Scientist: A tyrosine sits on one helix of this site, with an arginine a turn away. What are we asking to bind there?
The target is beta-barrel assembly complex subunit BamF from Rhodobacterales: MLRPLLIVPICLAAACSNEASHLPNPLLLPGQAIATGIGNARYNARRSQVSAHVAQHHSALIAEITVGGGPRMTEAMDRARVPEDRRPVLLRRLREDIVLYSADAEALVVALMVHGG
The starting design is a 92-residue minibinder: MSEEKLELMKEELLKFLEEMHELFKKYPIPDSAKELFSEFRENATKNLKNADYDMIKQMMADFQSILNLTPGYEEIEEVFEDFKKKVEEIHN

Here is the predicted structure of the unmutated complex.
């Protein structure tokens, strides 16, 4: 497991690997372990933002996955917080199973959520 | 919600993930579902520290979406249903 790399991108995101444009409010979230409600709200808020975008743009997202990307897919991956280095792999996997994601928008939401975060 | 109840739910989630990992090795699961489950486990573990009941409910719904990509295996469905029942029993 590369847990130090996951934490390091978040911590170094204030400095190195975290492009500030992809963290609308992460720097405002306390790093404290005492705020259970903050962690819960962050996960559910991220999921809600991804779900809303997928619901609104599902057909456009499928078309963009087919051609290897686009602005709606970039926004979806931004909302899900998919790391930049993981985005080509995610797009390839989505394209390989495009029939599934075309038929099931919730599966697309889950794919975005589990590759992001 | 009680911190004790939440810790019990987290323990049940970890048990569930381990059981399901072994079941995904036992049955011929499509590669897309295996990949999503692998990411789901990592994501759930990362978010476990700050989990609450609503988040665990959302994760159960997300796991159902992964199962919809698999054939219907009775043993897998039973383990998932048992996990959901245990979480509801702890909550109540």
């Amino acid at each position: 497991m590369l847990r130090p790399l996951l934490i390091v991108p978040i911590c170094l995101a204030a400095a190195c690997s975290n492009e500030a444009s992809h963290l609308p409010n992460p720097l405002l979230l306390p790093g404290q372990a005492i705020a259970t409600g903050i962690g819960n709200a962050r996960y559910n808020a991220r999921r809600s933002q991804v779900s809303a975008h997928v619901a609104q743009h599902h057909s456009a997202l499928i078309a963009e996955i087919t051609v290897g990307g686009g602005p709606r897919m970039t926004e979806a991956m931004d909302r899900a917080r998919v790391p930049e280095d993981r985005r080509p792999v995610l797009l390839r996997r989505l394209r390989e199973d495009i029939v599934l994601y075309s038929a099931d928008a919730e599966a697309l939401v889950v794919a975005l959520m589990v590759h992001g975060g | 919600m009680s911190e004790e109840k939440l810790e019990l739910m987290k323990e049940e989630l970890l048990k569930f993930l381990e059981e399901m990992h072994e079941l995904f090795k036992k049955y011929p699961i499509p590669d897309s579902a295996k990949e999503l489950f692998s990411e789901f486990r990592e994501n759930a573990t990362k978010n476990l520290k700050n989990a609450d009941y609503d988040m665990i409910k959302q994760m159960m719904a997300d796991f159902q979406s992964i199962l919809n990509l698999t054939p219907g295996y009775e043993e897998i469905e039973e383990v998932f249903e048992d996990f959901k029942k245990k979480v509801e029993e702890i909550h109540n």

Colleague: Mainly the binder's second and third helices. Every structure and change in binding I describe comes from computation, with nothing measured at the bench.

Scientist: Does the binder replacement E35K improve predicted affinity?

Colleague: Yes, predicted affinity improves. On helix 2, E35 rests against target R93 and hydrogen-bonds to target H115. K35 instead forms a salt bridge with target E96, despite the like charge of R93 nearby. The pose shifts, and binder E39 trades its bridge to target R86 for R93 while bonding to H115. Better charge pairing may explain the gain. E35K is carried forward.

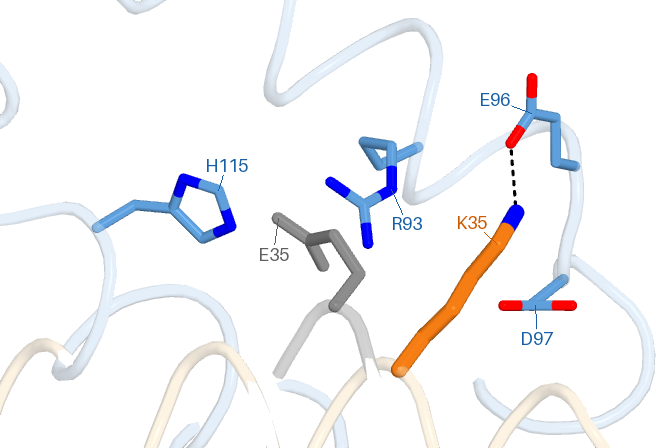
E35K near target R93, E96, D97 and H115, with the old side chain gray, the new one orange and target residues blue. Throughout, dashed lines are the polar contacts of just the one model drawn; the text counts only contacts that most of the models share.

Scientist: Are D62E and I66Y together expected to increase affinity?

Colleague: No, a large decrease is expected. On helix 3, D62 hydrogen-bonds to target Y43 and pairs with target R47, while both D62 and I66 touch target V110. The variant has no reliable pose. Larger side chains may crowd this patch, but neither can be blamed alone.

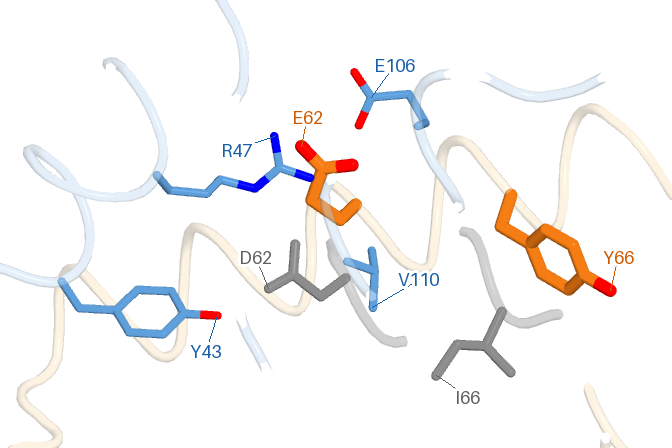
D62E and I66Y overlaid on the earlier pose, with target Y43, R47, E106 and V110.

Scientist: Estimate whether F40R with D62P improves, impairs or maintains modelled binding.

Colleague: It is predicted to impair binding severely, and no convincing complex emerges. Arginine puts a charge where F40, on helix 2, meets the hydrophobic target V114. Proline removes D62's carboxylate and may distort helix 3. Either could be responsible.

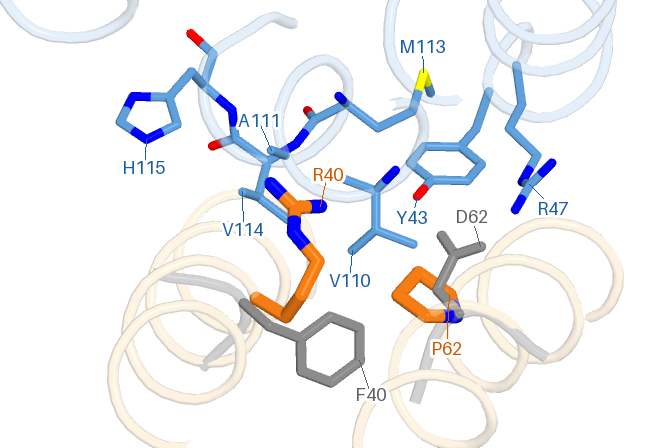
F40R and D62P overlaid on the earlier pose, with target Y43, R47, V110 and V114.

Scientist: Is F40N alone predicted to give the target a stronger partner than the best design so far?

Colleague: No, a far weaker one is predicted, with no dependable placement. Small, polar asparagine probably cannot cover target V114 as the phenyl ring does, and may also support the binder's fold less well.

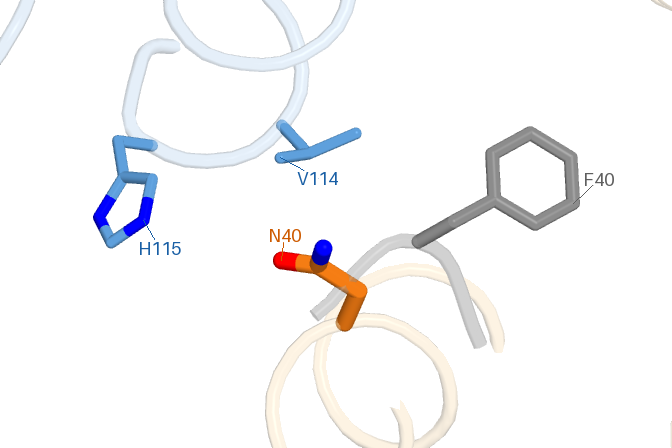
F40N overlaid on the earlier pose, with target V114 and H115.

Scientist: What does D62L do to the interaction?

Colleague: It greatly loosens the modelled interaction, leaving the pose uncertain. Leucine resembles aspartate in shape but cannot reproduce its bonds to target Y43 and R47. That suggests polar chemistry matters here.

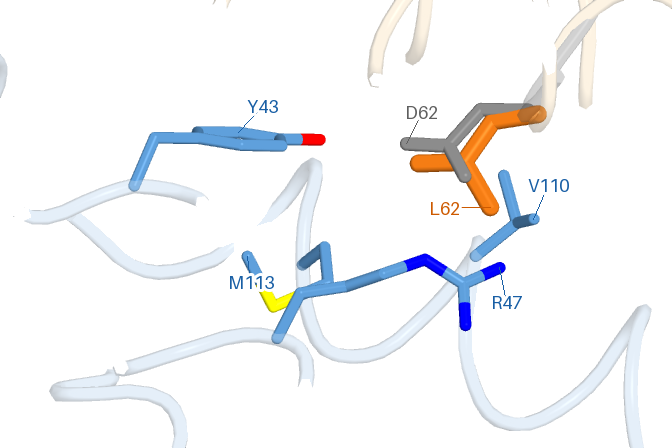
D62L overlaid on the earlier pose, with target Y43, R47, V110 and M113.

Scientist: Does Q58R do anything to binding at all?

Colleague: Yes, it sharply weakens predicted binding. Q58, on helix 3, lies against target Y43, N44 and R47. R58 only grazes target G117, in a different pose. A long, positive side chain may be unwelcome beside R47.

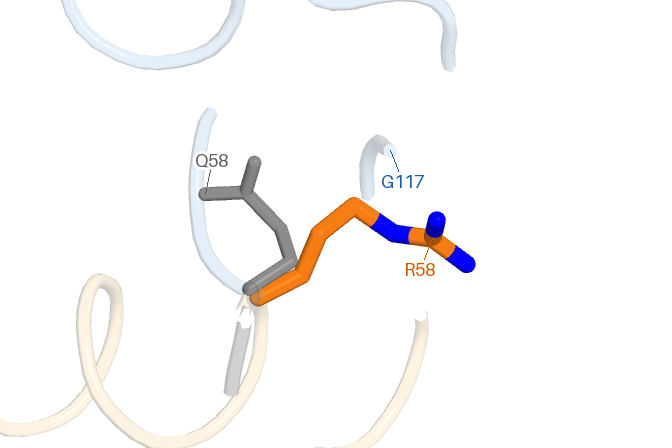
Q58R with target G117, the old binder overlaid on the new pose.

Scientist: Can you tell me whether L36Y improves computed affinity?

Colleague: No, computed affinity drops steeply. L36, on helix 2, nestles against target V110 and A111, whereas the tyrosine variant cannot be placed with confidence. Its ring is probably too bulky for that spot.

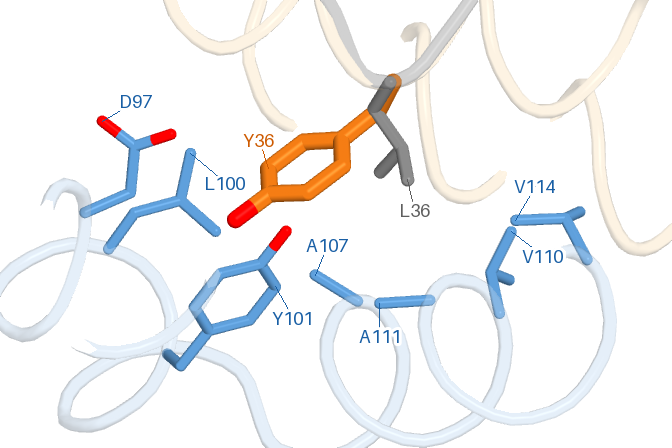
L36Y overlaid on the earlier pose, with target A107, V110, A111 and V114.

Scientist: Is D54Q expected to increase affinity?

Colleague: No, a decrease is expected. D54, on helix 3, makes a backbone hydrogen bond with target N44, which Q54 hardly reaches. Glutamine has the same backbone, so the effect may be indirect, through local positioning.

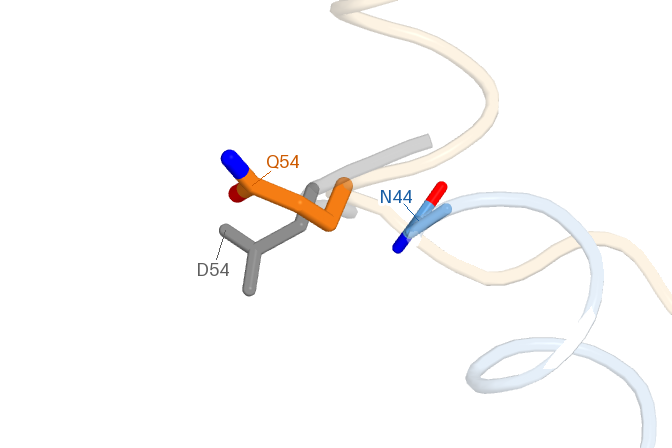
D54Q beside target N44.

Scientist: What is your estimate for S65V?

Colleague: It is predicted to improve binding by a wide margin. S65, on helix 3, only brushes target E106 and V110. Valine settles against both and target A107, while the pose shifts and binder L69 loses its contact with A107. The added nonpolar bulk plausibly fills a gap. S65V joins E35K in the best design so far.

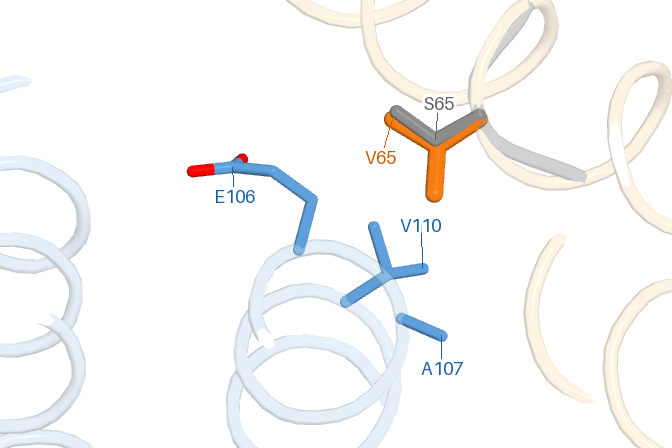
S65V with target E106, A107 and V110, the old binder overlaid on the new pose.

Scientist: Is S32P predicted to make a stronger partner than that?

Colleague: No, an equivalent one is predicted. S32 touches target D97, and proline adds target L100. With a shift in pose, binder L69 also reaches target D104 and A107. Proline is probably tolerated because it sits early in helix 2, but the extra contacts bring no clear gain, so this step is set aside.

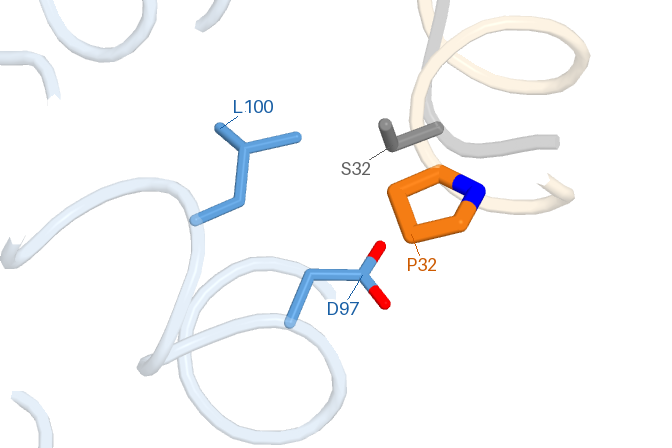
S32P beside target D97 and L100.

Scientist: Say what N50Q does to the interaction.

Colleague: Nothing notable; the modelled interaction holds. This loop residue skims target T36 and N40 as asparagine, and only N40 as glutamine. Both amides seem peripheral, and N50 stays.

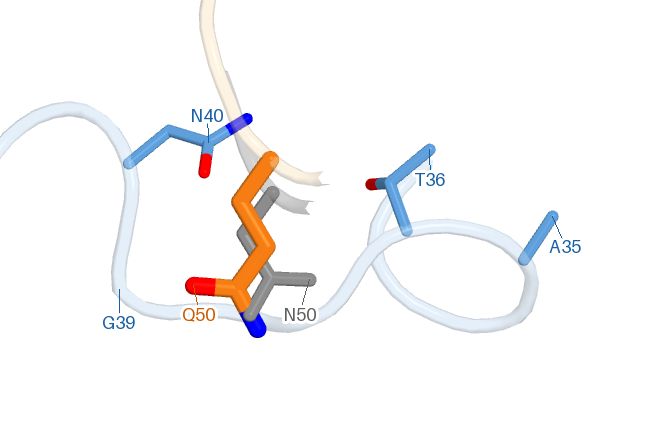
N50Q near target A35, T36, G39 and N40.

Scientist: Does A61D affect binding at all?

Colleague: Not really, it's predicted to be neutral. Neither side chain at this helix 3 position keeps a steady contact with the target, although the pose shifts and binder L69 meets target A107. A61 stays.

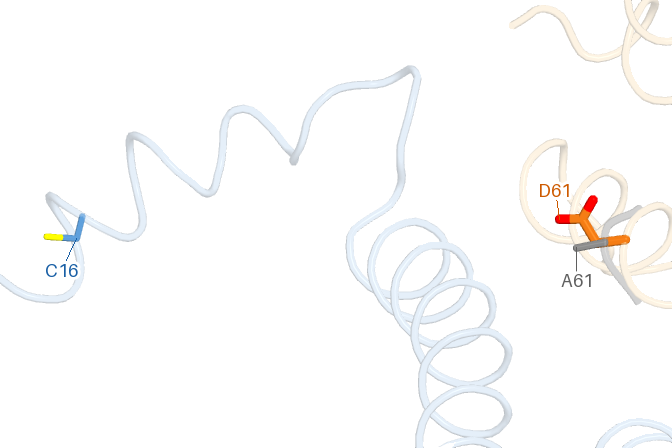
A61D with target C16.

Scientist: Do L36W and N47Y together improve predicted affinity?

Colleague: No, predicted affinity falls a long way, with no trustworthy pose. Both are on helix 2, where L36 contacts target V110 and A111 and binder N47 has no consistent partner. Crowding by tryptophan would echo L36Y, but this step cannot separate the replacements.

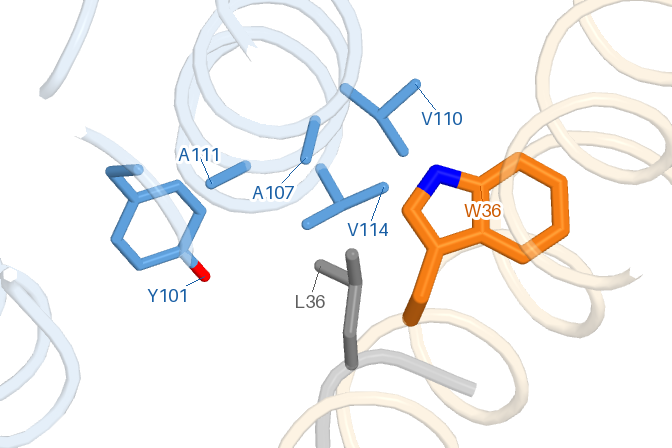
L36W overlaid on the earlier pose, with target Y101, A107, V110, A111 and V114.

Scientist: Is L69F expected to increase affinity?

Colleague: No, essentially no change is expected. On helix 3, L69 leans on target L100, and phenylalanine keeps that contact while adding target A107. There seems to be room for a ring but little reward, so L69 stays.

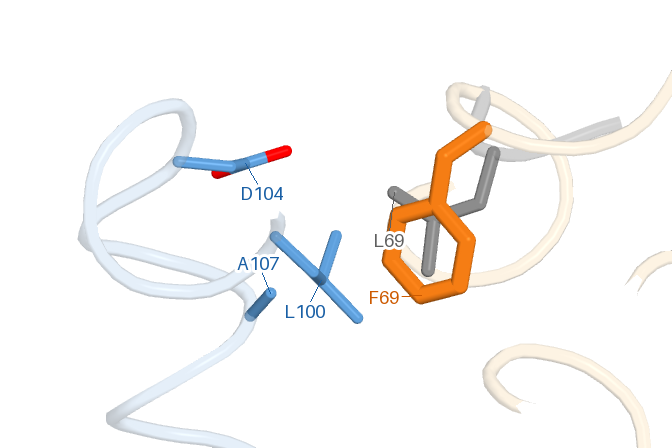
L69F near target L100, D104 and A107.

Scientist: Would S32P with Q58G improve, impair or maintain modelled binding?

Colleague: The pair is predicted to improve binding. P32 again adds target L100 to its contact with D97. Q58 rests on target R47, whereas glycine scarcely touches that residue, Y43 or N44. The pose shifts: binder D54 gains hydrogen bonds to target N44 and the backbone of Y43 and N44, while binder E39 leaves target V114.

Since S32P alone is neutral, the gain points to Q58G, by itself or in combination with proline. Removing the side chain may let helix 3 approach more closely. Both replacements are carried forward.

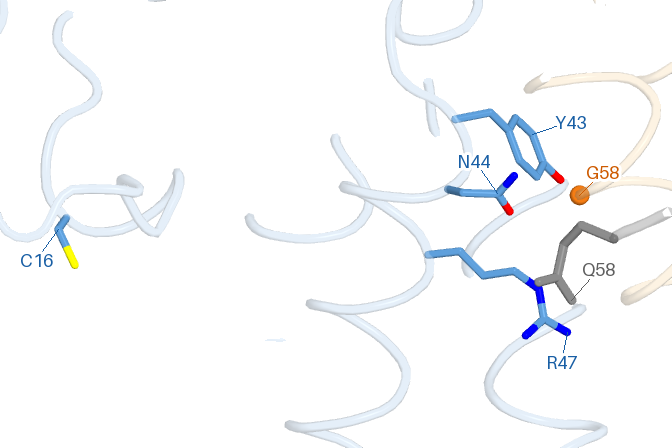
Q58G near target Y43, N44 and R47.

Scientist: Is K57N expected to give the target a stronger partner?

Colleague: No, a comparable one is predicted. Lysine and asparagine at this helix 3 position both make only glancing contact with target N44, so little seems to depend on the charge. K57 stays.

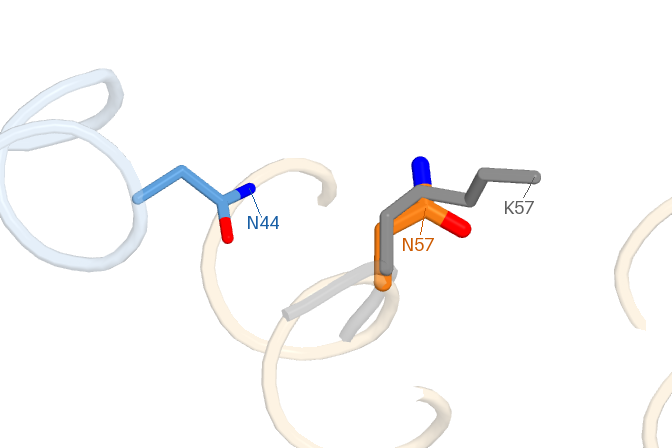
K57N beside target N44.

Scientist: What does N43H do to the interaction?

Colleague: Nothing notable; the computed interaction holds. Binder N43, on helix 2, sits against target V114. Histidine keeps that contact and adds a hydrogen bond to V114's backbone, perhaps merely replacing one with water. N43 stays.

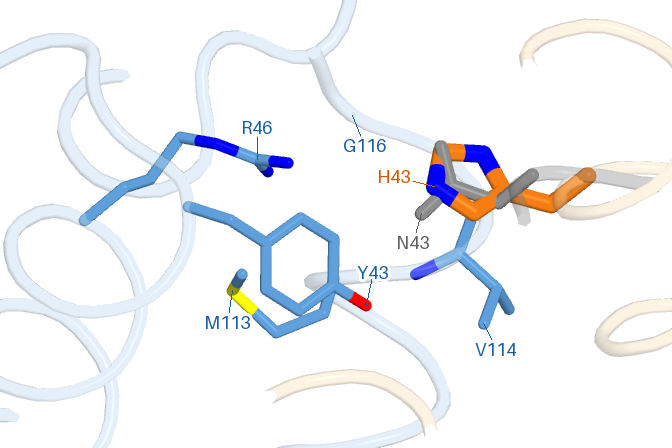
Binder N43H near target Y43, R46, M113, V114 and G116.

Scientist: Which design ranks best overall?

Colleague: The one carrying S32P, E35K, Q58G and S65V. Its predicted binding is far better than the starting design's, and its interface is modelled with confidence.
Its sequence is: MSEEKLELMKEELLKFLEEMHELFKKYPIPDPAKKLFSEFRENATKNLKNADYDMIKGMMADFQVILNLTPGYEEIEEVFEDFKKKVEEIHN

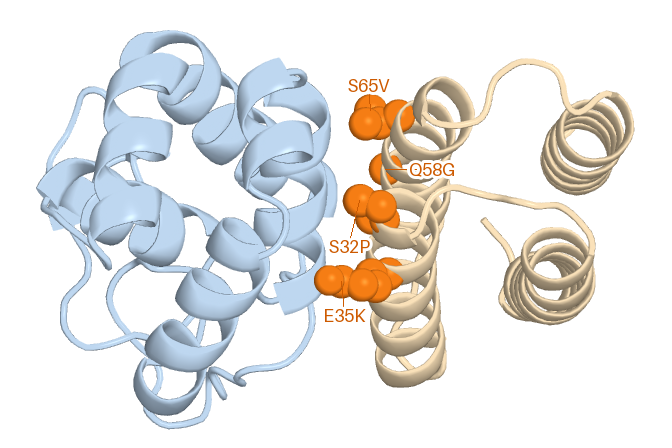
The whole final complex, with the target pale blue, the binder pale orange and side chains that differ from the start as orange spheres.

Scientist: So what does this target want from a binder?

Colleague: The predictions favor well-fitted hydrophobic side chains along the target helix bearing A107, V110, A111 and V114. The binder supplies leucine at 36, phenylalanine at 40, valine at 65 and isoleucine at 66.

Around that patch, they favor matched polar groups. Binder D62 engages target Y43 and R47, and binder D54 bonds to target N44 and the adjoining backbone. Binder K35 pairs with target E96 and D97, and binder E39 with target R93 and H115. Glycine is favored at binder position 58, at least alongside P32.

In the binder, they argue against large aromatics at 36, a polar residue at 40, glutamine at 54, arginine at 58 and giving up aspartate at 62. Extra contacts alone, as at 43 or 69, need not improve predicted binding.